Side-chain replacements in a minibinder against GlpP

The starting design was a 70-residue minibinder of three helices, modelled against the glycerol-3-phosphate responsive antiterminator GlpP from Mycoplasmatota. All structures and binding effects described here were computed and would need to be confirmed by experiment.

Target sequence: MPIDQRIIPAISNHQALKKFIDSSYTYGILMNFQLAQLPDLVKALKNSHKKVLIHSELIKGLSSDEYGAIYLIQALNVDGIISSKPKVIEVCKKRNVTGIFRFFLKDSTALEQSINIAQKLNPEYIEILPASCTDMIGSIKDQVHSEILMGGLIYDKNQINRCLKSGAIAVTVSNPELWI

Starting binder sequence: QSFAAFFAGAPEEIQEFMRIWNAAAEEYRRRRRENGEDGDEDEDEDEDEYEFMARYWQAAEEEFLRRRRQ

In silico complex, binder last:
């Protein structure tokens, strides 16, 4: 199922989790939880008819490599994985699970390297940080087949609106007050 | 383009965040070269740096956003 929402809640504590469960959003990202918590969290979210994305590099105690990705997919039946590691996204592609390739725009060299990787990797989605890089989105979209997400350092609705206007299909947002 | 041109339209505190985060990435890479010559594999080394950068970003962003809620 394609991501069909303009804000993707990024959830890092139980208060945000409750707000996500009570919301109309379908996809949410789990991060900053311990590995031991994930089975119960994923089960609770799936029982609430949510789609669960895991930021594998931000799960305490999980190996953030391809073997950690296999665990998330096979044992926990997660709906997708966000990773900066191409090998993790390759596992997602082979297993027909949503893969979100995350990269950070720190300069034009990093941008060129990330685009080259994305062209070979062909991820379903790319998440670009920080969200203030809206001027670059059109050029990136022209060079990849992936749909574009944006995130990072989001503190008001104007930032979200600028991201969407630039061509991102959704914005990842960790502040629950902005989910409304 | 240079770092400055890349973020010229962003608010100053976002530019400062990016500068600090980039410097931490450069410091991590420098320390890995000095200590981890035995870990000098192509993709594996880059992925270790990306993992460090992601974790550092998350911690720094939480503090950045916390201050703005106050």
């Amino acid at each position: 199922m394609p991501i069909d929402q303009r804000i993707i809640p990024a959830i890092s504590n139980h208060q945000a989790l409750k707000k996500f469960i009570d919301s109309s959003y379908t996809y949410g990202i789990l991060m900053n939880f311990q590995l031991a918590q994930l089975p119960d969290l994923v089960k609770a979210l799936k029982n609430s008819h949510k789609k669960v994305l895991i930021h594998s590099e931000l799960i305490k105690g999980l190996s953030s490599d391809e073997y950690g990705a296999i665990y998330l997919i096979q044992a926990l039946n997660v709906d997708g994985i966000i990773s900066s590691k191409p090998k993790v996204i390759e596992v997602c592609k082979k297993r027909n699970v949503t893969g979100i390739f995350r990269f950070f725009l720190k300069d034009s060299t990093a941008l060129e390297q990330s685009i080259n990787i994305a062209q070979k990797l062909n991820p379903e989605y790319i998440e670009i940080l920080p969200a203030s890089c809206t001027d670059m989105i059109g050029s990136i979209k022209d060079q990849v087949h992936s749909e574009i997400l944006m995130g990072g350092l989001i503190y008001d609705k104007n930032q979200i609106n600028r991201c969407l206007k630039s061509g991102a299909i959704a914005v990842t947002v960790s502040n629950p007050e902005l989910w409304i | 383009q240079s770092f400055a041109a890349f973020f010229a339209g962003a608010p100053e505190e976002i530019q400062e965040f990016m500068r600090i985060w980039n410097a931490a990435a450069e410091e991590y890479r420098r320390r890995r070269r000095e200590n981890g010559e035995d870990g000098d594999e192509d993709e594996d080394e880059d992925e270790d740096e990306y993992e460090f950068m992601a974790r550092y970003w998350q911690a720094a962003e939480e503090e950045f956003l916390r201050r703005r809620r106050q």

The binder lay mostly against target loops. Its first helix placed Phe6 and Phe7 around the target's Leu105 to Asp107, and its second placed Trp21 against the target's Phe104 and Lys106. The third ran from the target's Lys85 to Tyr155, with Trp57 in a largely nonpolar patch along the way. This design was the first baseline, the best design so far, on which each mutant was built and against which it was judged.

1. The mutant combining Phe6Leu, Asn22Thr, Trp57Phe and Gln58Asn was predicted to bind much worse. Leu6 kept the target's Asp107 and Met136 but no longer reached Leu105, Lys106 or Leu111. Thr22 only grazed target Lys106, which binder Phe7 also lost. Phe57 kept the tryptophan's partners, while Asn58 gave up target Met31 and hydrogen-bonded to Asn32. Thinner packing around Lys106 was a plausible cause, though no replacement was isolated.

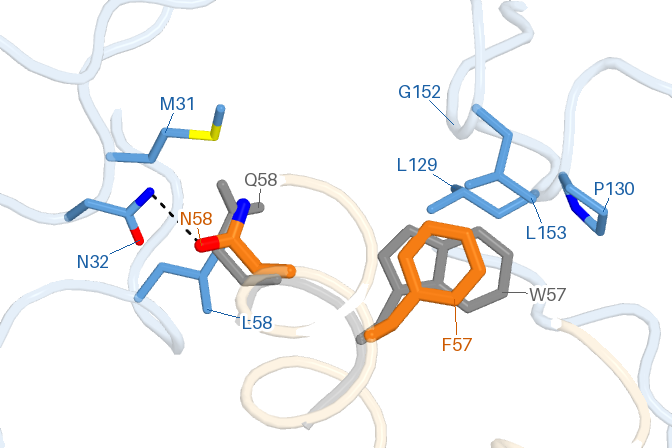
Trp57Phe and Gln58Asn near target Asn32, Leu58, Pro130 and Leu153, with old side chains gray, new ones orange and target residues blue. Throughout, dashed lines are the polar contacts of just the one model drawn; the discussion ignores those that don't recur across predictions.

2. With Glu26Tyr and Glu61Asn, predicted affinity decreased. Neither residue at binder position 26 made a steady contact. The shorter Asn61 still hydrogen-bonded to the backbone of target Leu153 but lost Gly152, and binder Gln58 stopped packing against target Asn32. Glutamate's extra length may have helped it lie along this loop.

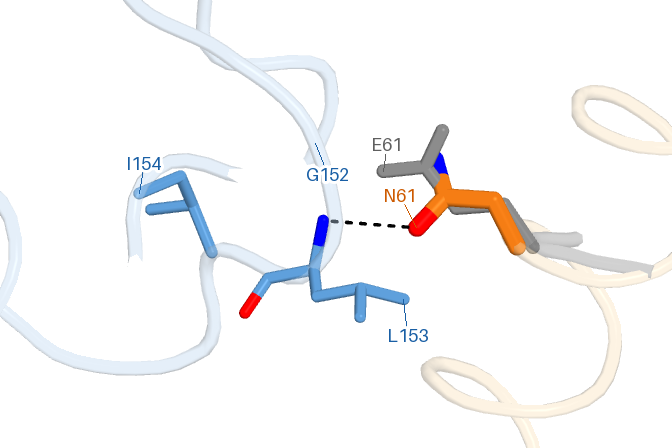
Glu61Asn beside target Gly152, Leu153 and Ile154.

3. Phe3Gln, Asp44Glu, Glu47Val and Arg69Ile together were predicted to be strongly deleterious. The binder could not be placed reliably, so the new contacts were unknown. In the baseline, Asp44 formed a salt bridge with target Lys87, Glu47 rested on Lys85 and Pro86, Arg69 hydrogen-bonded to Asn175, and Phe3 brushed Lys106. Removing an acid near two lysines may have hurt, as may removing a ring that could have supported the binder's fold.

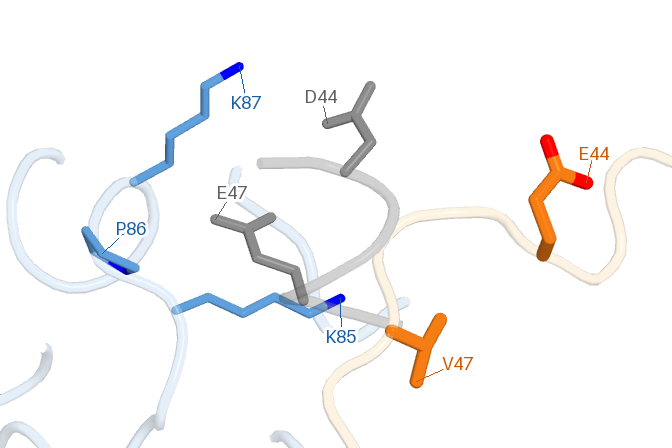
Glu47Val and Asp44Glu near target Lys85, Pro86 and Lys87.

4. Met18Phe, Gln58His, Glu62Ser and Arg69Ser were predicted to diminish binding sharply. Phe18 added target Lys106 to its contact with Pro130, and His58 kept the glutamine's partners while hydrogen-bonding to Asn32. Both serines, however, fell short of the target, removing the bonds from Glu62 to target Asn32 and from Arg69 to Asn175. Binder Arg55 also lost its bond to the backbone of target Glu57. These polar losses may have outweighed the gains.

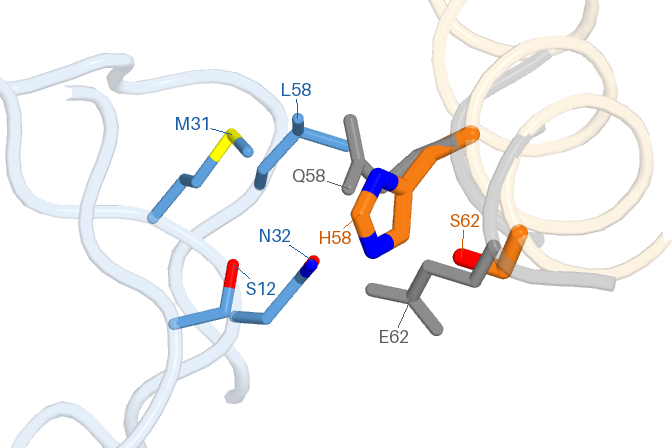
Gln58His and Glu62Ser near target Met31, Asn32 and Leu58.

5. The pair Phe6Leu and Leu65Ile came out behind in the prediction. Leu6 again reached only the target's Asp107 and Met136, and binder Phe7 again lost Lys106. Ile65 left target Tyr155 and merely skimmed Ile154 and Ser174. Both positions stayed hydrophobic, which suggested that side-chain shape mattered too.

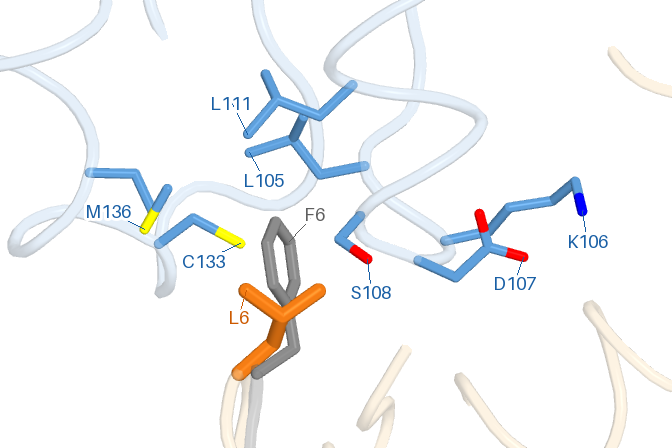
Phe6Leu among target Leu105, Lys106, Asp107, Leu111 and Met136.

6. Ala54Gly with Arg68Ala was predicted to bind worse. Ala54 had fitted against the target's Glu57 and Phe104, whereas glycine kept only a faint touch on Phe104. Ala68 still contacted target Tyr155. Binder Phe7 and Leu65 gained some packing, but Gln58 lost target Met31 and Asn32. Glycine seemed the likelier culprit, since it removed a packed methyl group and tends to destabilize helices.

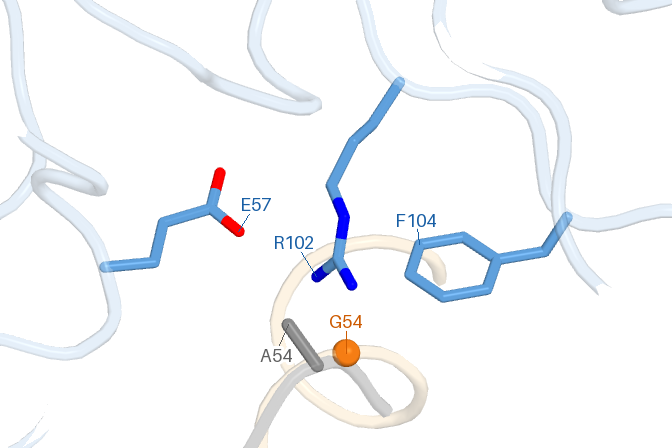
Ala54Gly beside target Glu57, Arg102 and Phe104.

7. For Glu51Asp, Ala54Lys, Arg55Ile and Arg68Gln, predicted affinity decreased greatly, and no dependable binding arrangement emerged. In the baseline, Glu51 bonded to the target's Ser64 and Lys85, and Arg68 lay on Tyr155. Lysine may have been too long for the space Ala54 occupied, and isoleucine's side chain could not reproduce the hydrogen bond from Arg55 to the backbone of target Glu57.

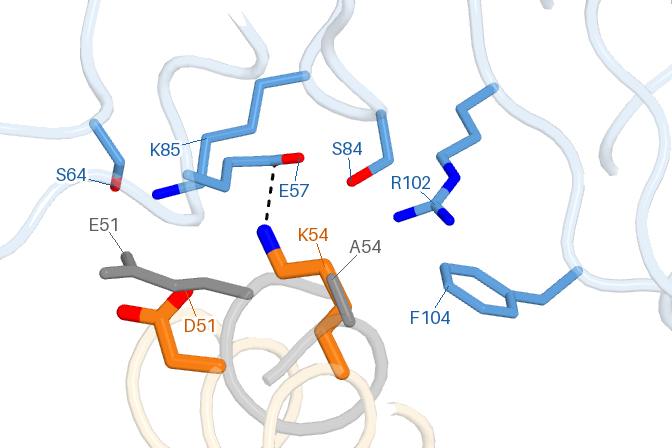
Ala54Lys and Glu51Asp near target Glu57, Ser64, Lys85 and Phe104.

8. The mutant carrying Phe7His, Gln58Asn, Phe64Leu and Arg69Asn came out far behind in the prediction. Its position on the target was uncertain. Phe7 had covered the target's Lys106, Pro130 and Cys133, and Phe64 had covered Leu153 and Tyr155. A more polar ring at the first site and a smaller side chain at the second could have weakened both patches, although the shortened residues at 58 and 69 might have contributed.

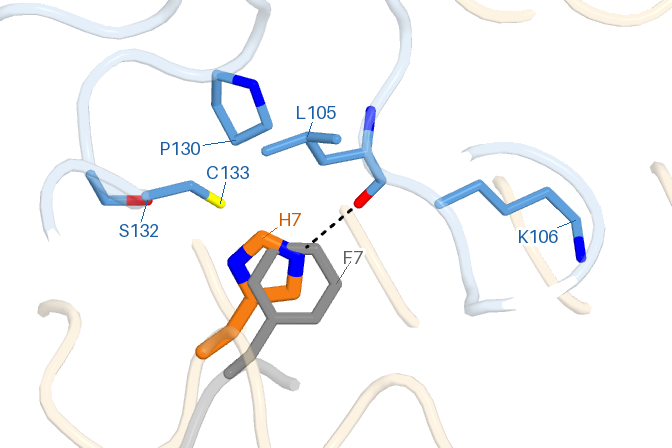
Phe7His near target Lys106, Pro130 and Cys133.

9. Asn22Gln and Arg68Ala were predicted to be neutral together. The longer Gln22 exchanged packing on target Lys106 for a hydrogen bond to Asp107. Ala68 stayed against target Tyr155, which gained a hydrogen bond from binder Glu13. Arginine thus appeared dispensable at 68, adding to the suspicion of glycine in mutant 6. The baseline was left unchanged.

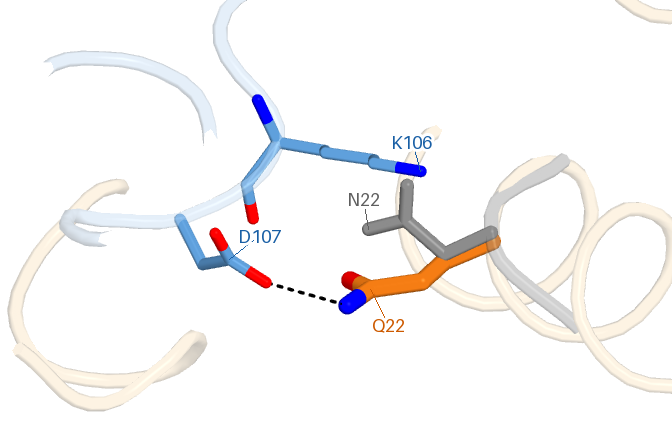
Asn22Gln beside target Lys106 and Asp107.

10. Combining Phe6Ile with Glu61Val was predicted to diminish binding severely. Ile6 contacted only target Asp107. Val61 still touched target Leu153 but lost Gly152 and the backbone hydrogen bond, which its nonpolar side chain could not make. Other losses included binder Phe7's contact with target Lys106 and Asp44's salt bridge with Lys87. Short, branched side chains seemed unable to stand in for the originals.

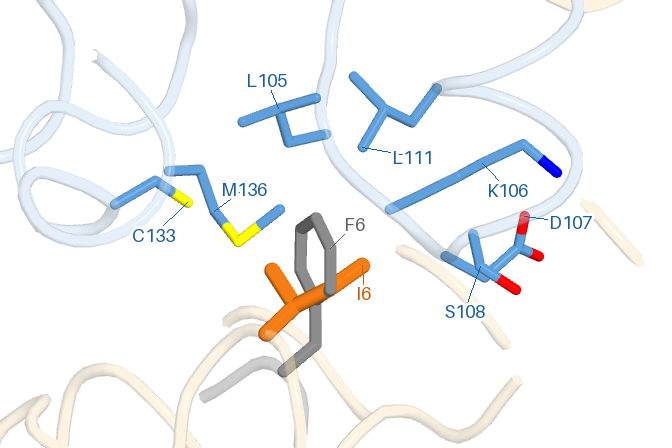
Phe6Ile among target Leu105, Asp107, Leu111 and Met136.

11. Ser2Asp with Trp21Phe was predicted to boost binding. Ser2 had made no lasting contact, whereas Asp2 packed against target Ser108 and hydrogen-bonded to both its side chain and backbone. Phe21 kept the target's Phe104 and Lys106, and binder Met53 now reached Phe104 too, perhaps because the smaller ring left room. Either replacement could have supplied the gain. Both were carried forward as the new baseline.

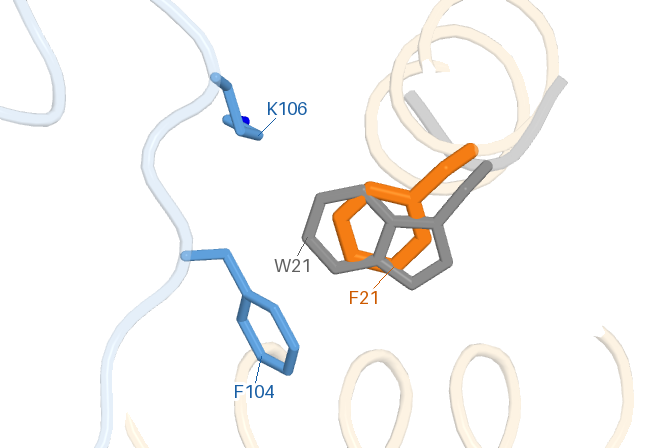
Trp21Phe against target Phe104 and Lys106.

12. Phe3Trp, Glu47Gln, Glu61Ile and Arg69Phe were predicted to be highly deleterious in combination. The model could not settle on a bound position. In this baseline, Phe3 and Arg69 only brushed the target, while Glu47 lay against target Lys85 and Glu61 bonded to the Leu153 backbone. Losing that bond and the charge beside Lys85 offered a possible explanation, consistent with earlier mutants at 47 and 61.

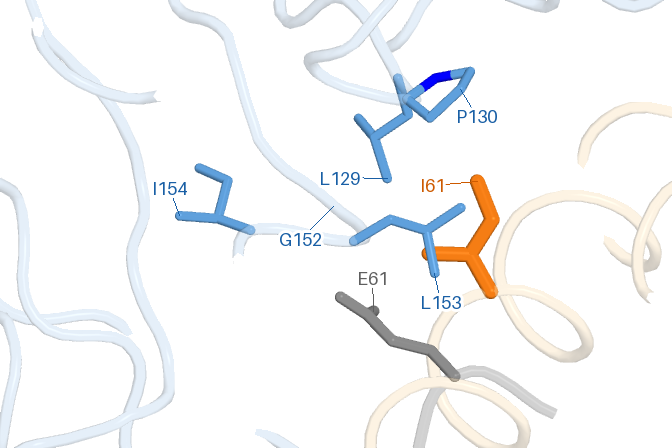
Glu61Ile near target Pro130, Gly152, Leu153 and Ile154.

13. With Tyr50His and Leu65Trp, the binder was predicted to bind far worse. His50 kept target Ser84 and added a hydrogen bond to its backbone. Trp65 packed against target Leu153, Ile154 and Tyr155, which leucine had only skimmed in this baseline. Elsewhere, some contacts were gained, while binder Ile14 lost target Ser132 and Ala54 lost Glu57. The contacts did not explain so large a drop.

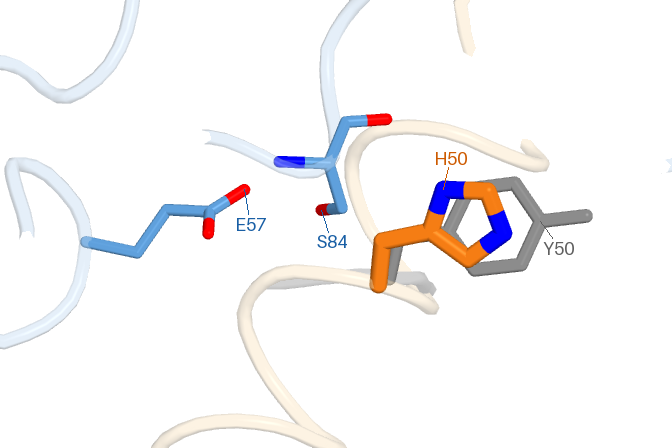
Tyr50His near target Glu57 and Ser84.

14. Ile14Val and Gln58Asn left predicted affinity about the same. Val14 held on to target Leu153 but no longer reached Ser132. Asn58 lost target Met31, kept Leu58 and hydrogen-bonded to Asn32. Both positions appeared to tolerate shortening, making Gln58Asn an unlikely main cause of the declines in mutants 1 and 8. Neither replacement was carried forward.

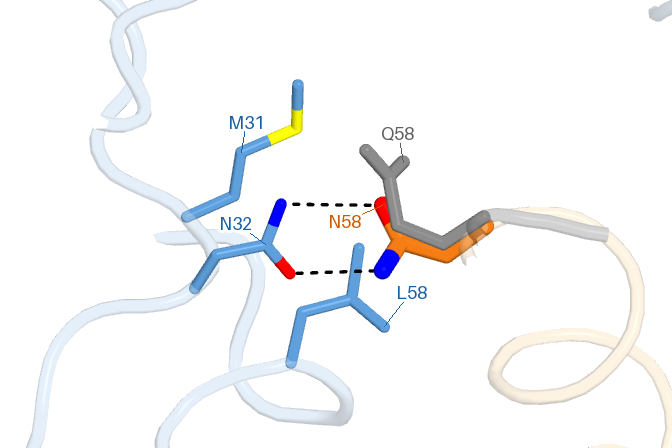
Gln58Asn beside target Met31, Asn32 and Leu58.

15. Predicted affinity decreased steeply with Phe6Glu and Ala54Gly, and no trustworthy complex was obtained. Phe6 had spanned the target's Leu105 through Ser108, along with Leu111 and Met136. Glutamate would have put a negative charge among hydrophobic residues and beside target Asp107. Glycine also removed the methyl group that met target Glu57, so the two effects could not be separated.

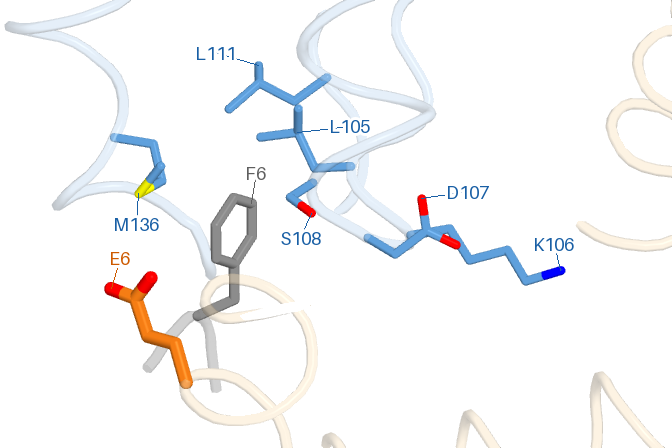
Phe6Glu among target Leu105, Asp107, Ser108, Leu111 and Met136.

16. Asn22Arg, Glu47Asp, Glu51Asp and Gln58Ser together were predicted to be beneficial. Arg22 kept target Lys106 and formed a salt bridge with Asp107. Asp47 stayed against target Lys85, and Asp51 preserved the bonds to Ser64 and Lys85 despite lying near the like-charged Glu57. Ser58 hydrogen-bonded to target Asn32 as binder Glu62 let go of it, and Met18 gained target Lys106. The new salt bridge was a plausible source of the gain, though it was not isolated. All four replacements entered the baseline.

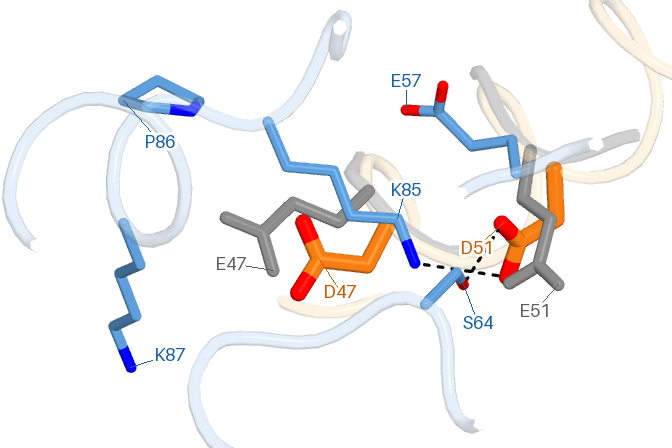
Glu51Asp and Glu47Asp near target Glu57, Ser64 and Lys85.

17. The mutant with Ile14Val and Tyr50Ala came out level in the prediction. Val14 again kept target Leu153 and lost Ser132. Ala50 touched target Lys85 instead of Ser84, and binder Asp2 lost its hydrogen bond to the Ser108 side chain. The tyrosine ring seemed to contribute little here, and the baseline stood.

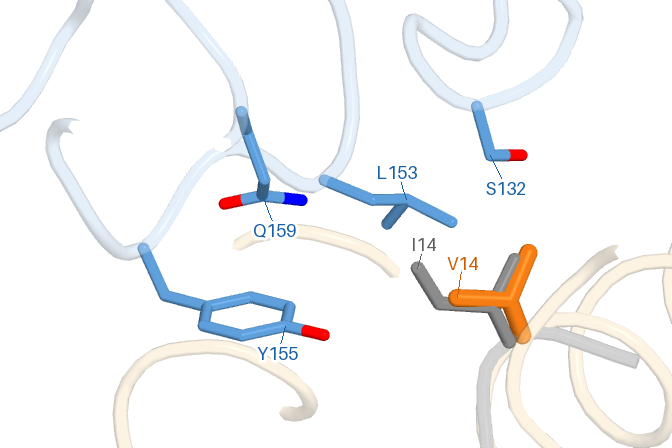
Ile14Val near target Ser132, Leu153 and Tyr155.

Mutant 16 was the best design overall, predicted to bind better than the start and with a confidently modelled interface. It carried Ser2Asp, Trp21Phe, Asn22Arg, Glu47Asp, Glu51Asp and Gln58Ser.

Final binder sequence: QDFAAFFAGAPEEIQEFMRIFRAAAEEYRRRRRENGEDGDEDEDEDDDEYDFMARYWSAAEEEFLRRRRQ

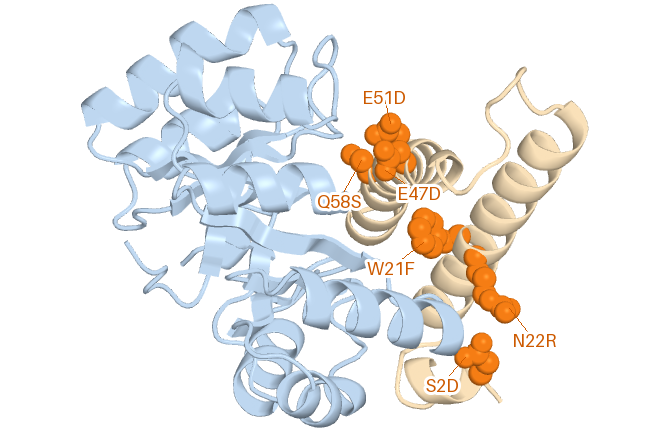
The final complex, with the target pale blue, the binder pale orange and side chains that differ from the start shown as orange spheres.

The predictions favored a binder that covered the target's nonpolar patches with aromatic rings: Phe6 against Leu111 and Met136, Phe7 against Pro130 and Cys133, Phe21 against Phe104, Trp57 between Phe104 and Leu153, and Phe64 against Leu153 and Tyr155. Support was strongest for Phe6, although every replacement was tested alongside others.

Around these rings, the predictions favored polar side chains matched to the target: Asp2 at Ser108, Arg22 at Asp107, acids at 47 and 51 beside Lys85, Arg55 at the Glu57 backbone, a small hydrogen-bonding residue at 58 near Asn32, and Glu61 at the Leu153 backbone. Binder positions 14, 50 and 68 tolerated smaller side chains in some combinations.

The changes to avoid, as predicted, were loss of the ring at binder position 6, glycine or lysine for Ala54, asparagine or a branched hydrophobic residue for Glu61, and isoleucine or tryptophan for Leu65. Mutants altering Phe3 or Arg69 also fared poorly, though those residues' sparse contacts left their roles uncertain.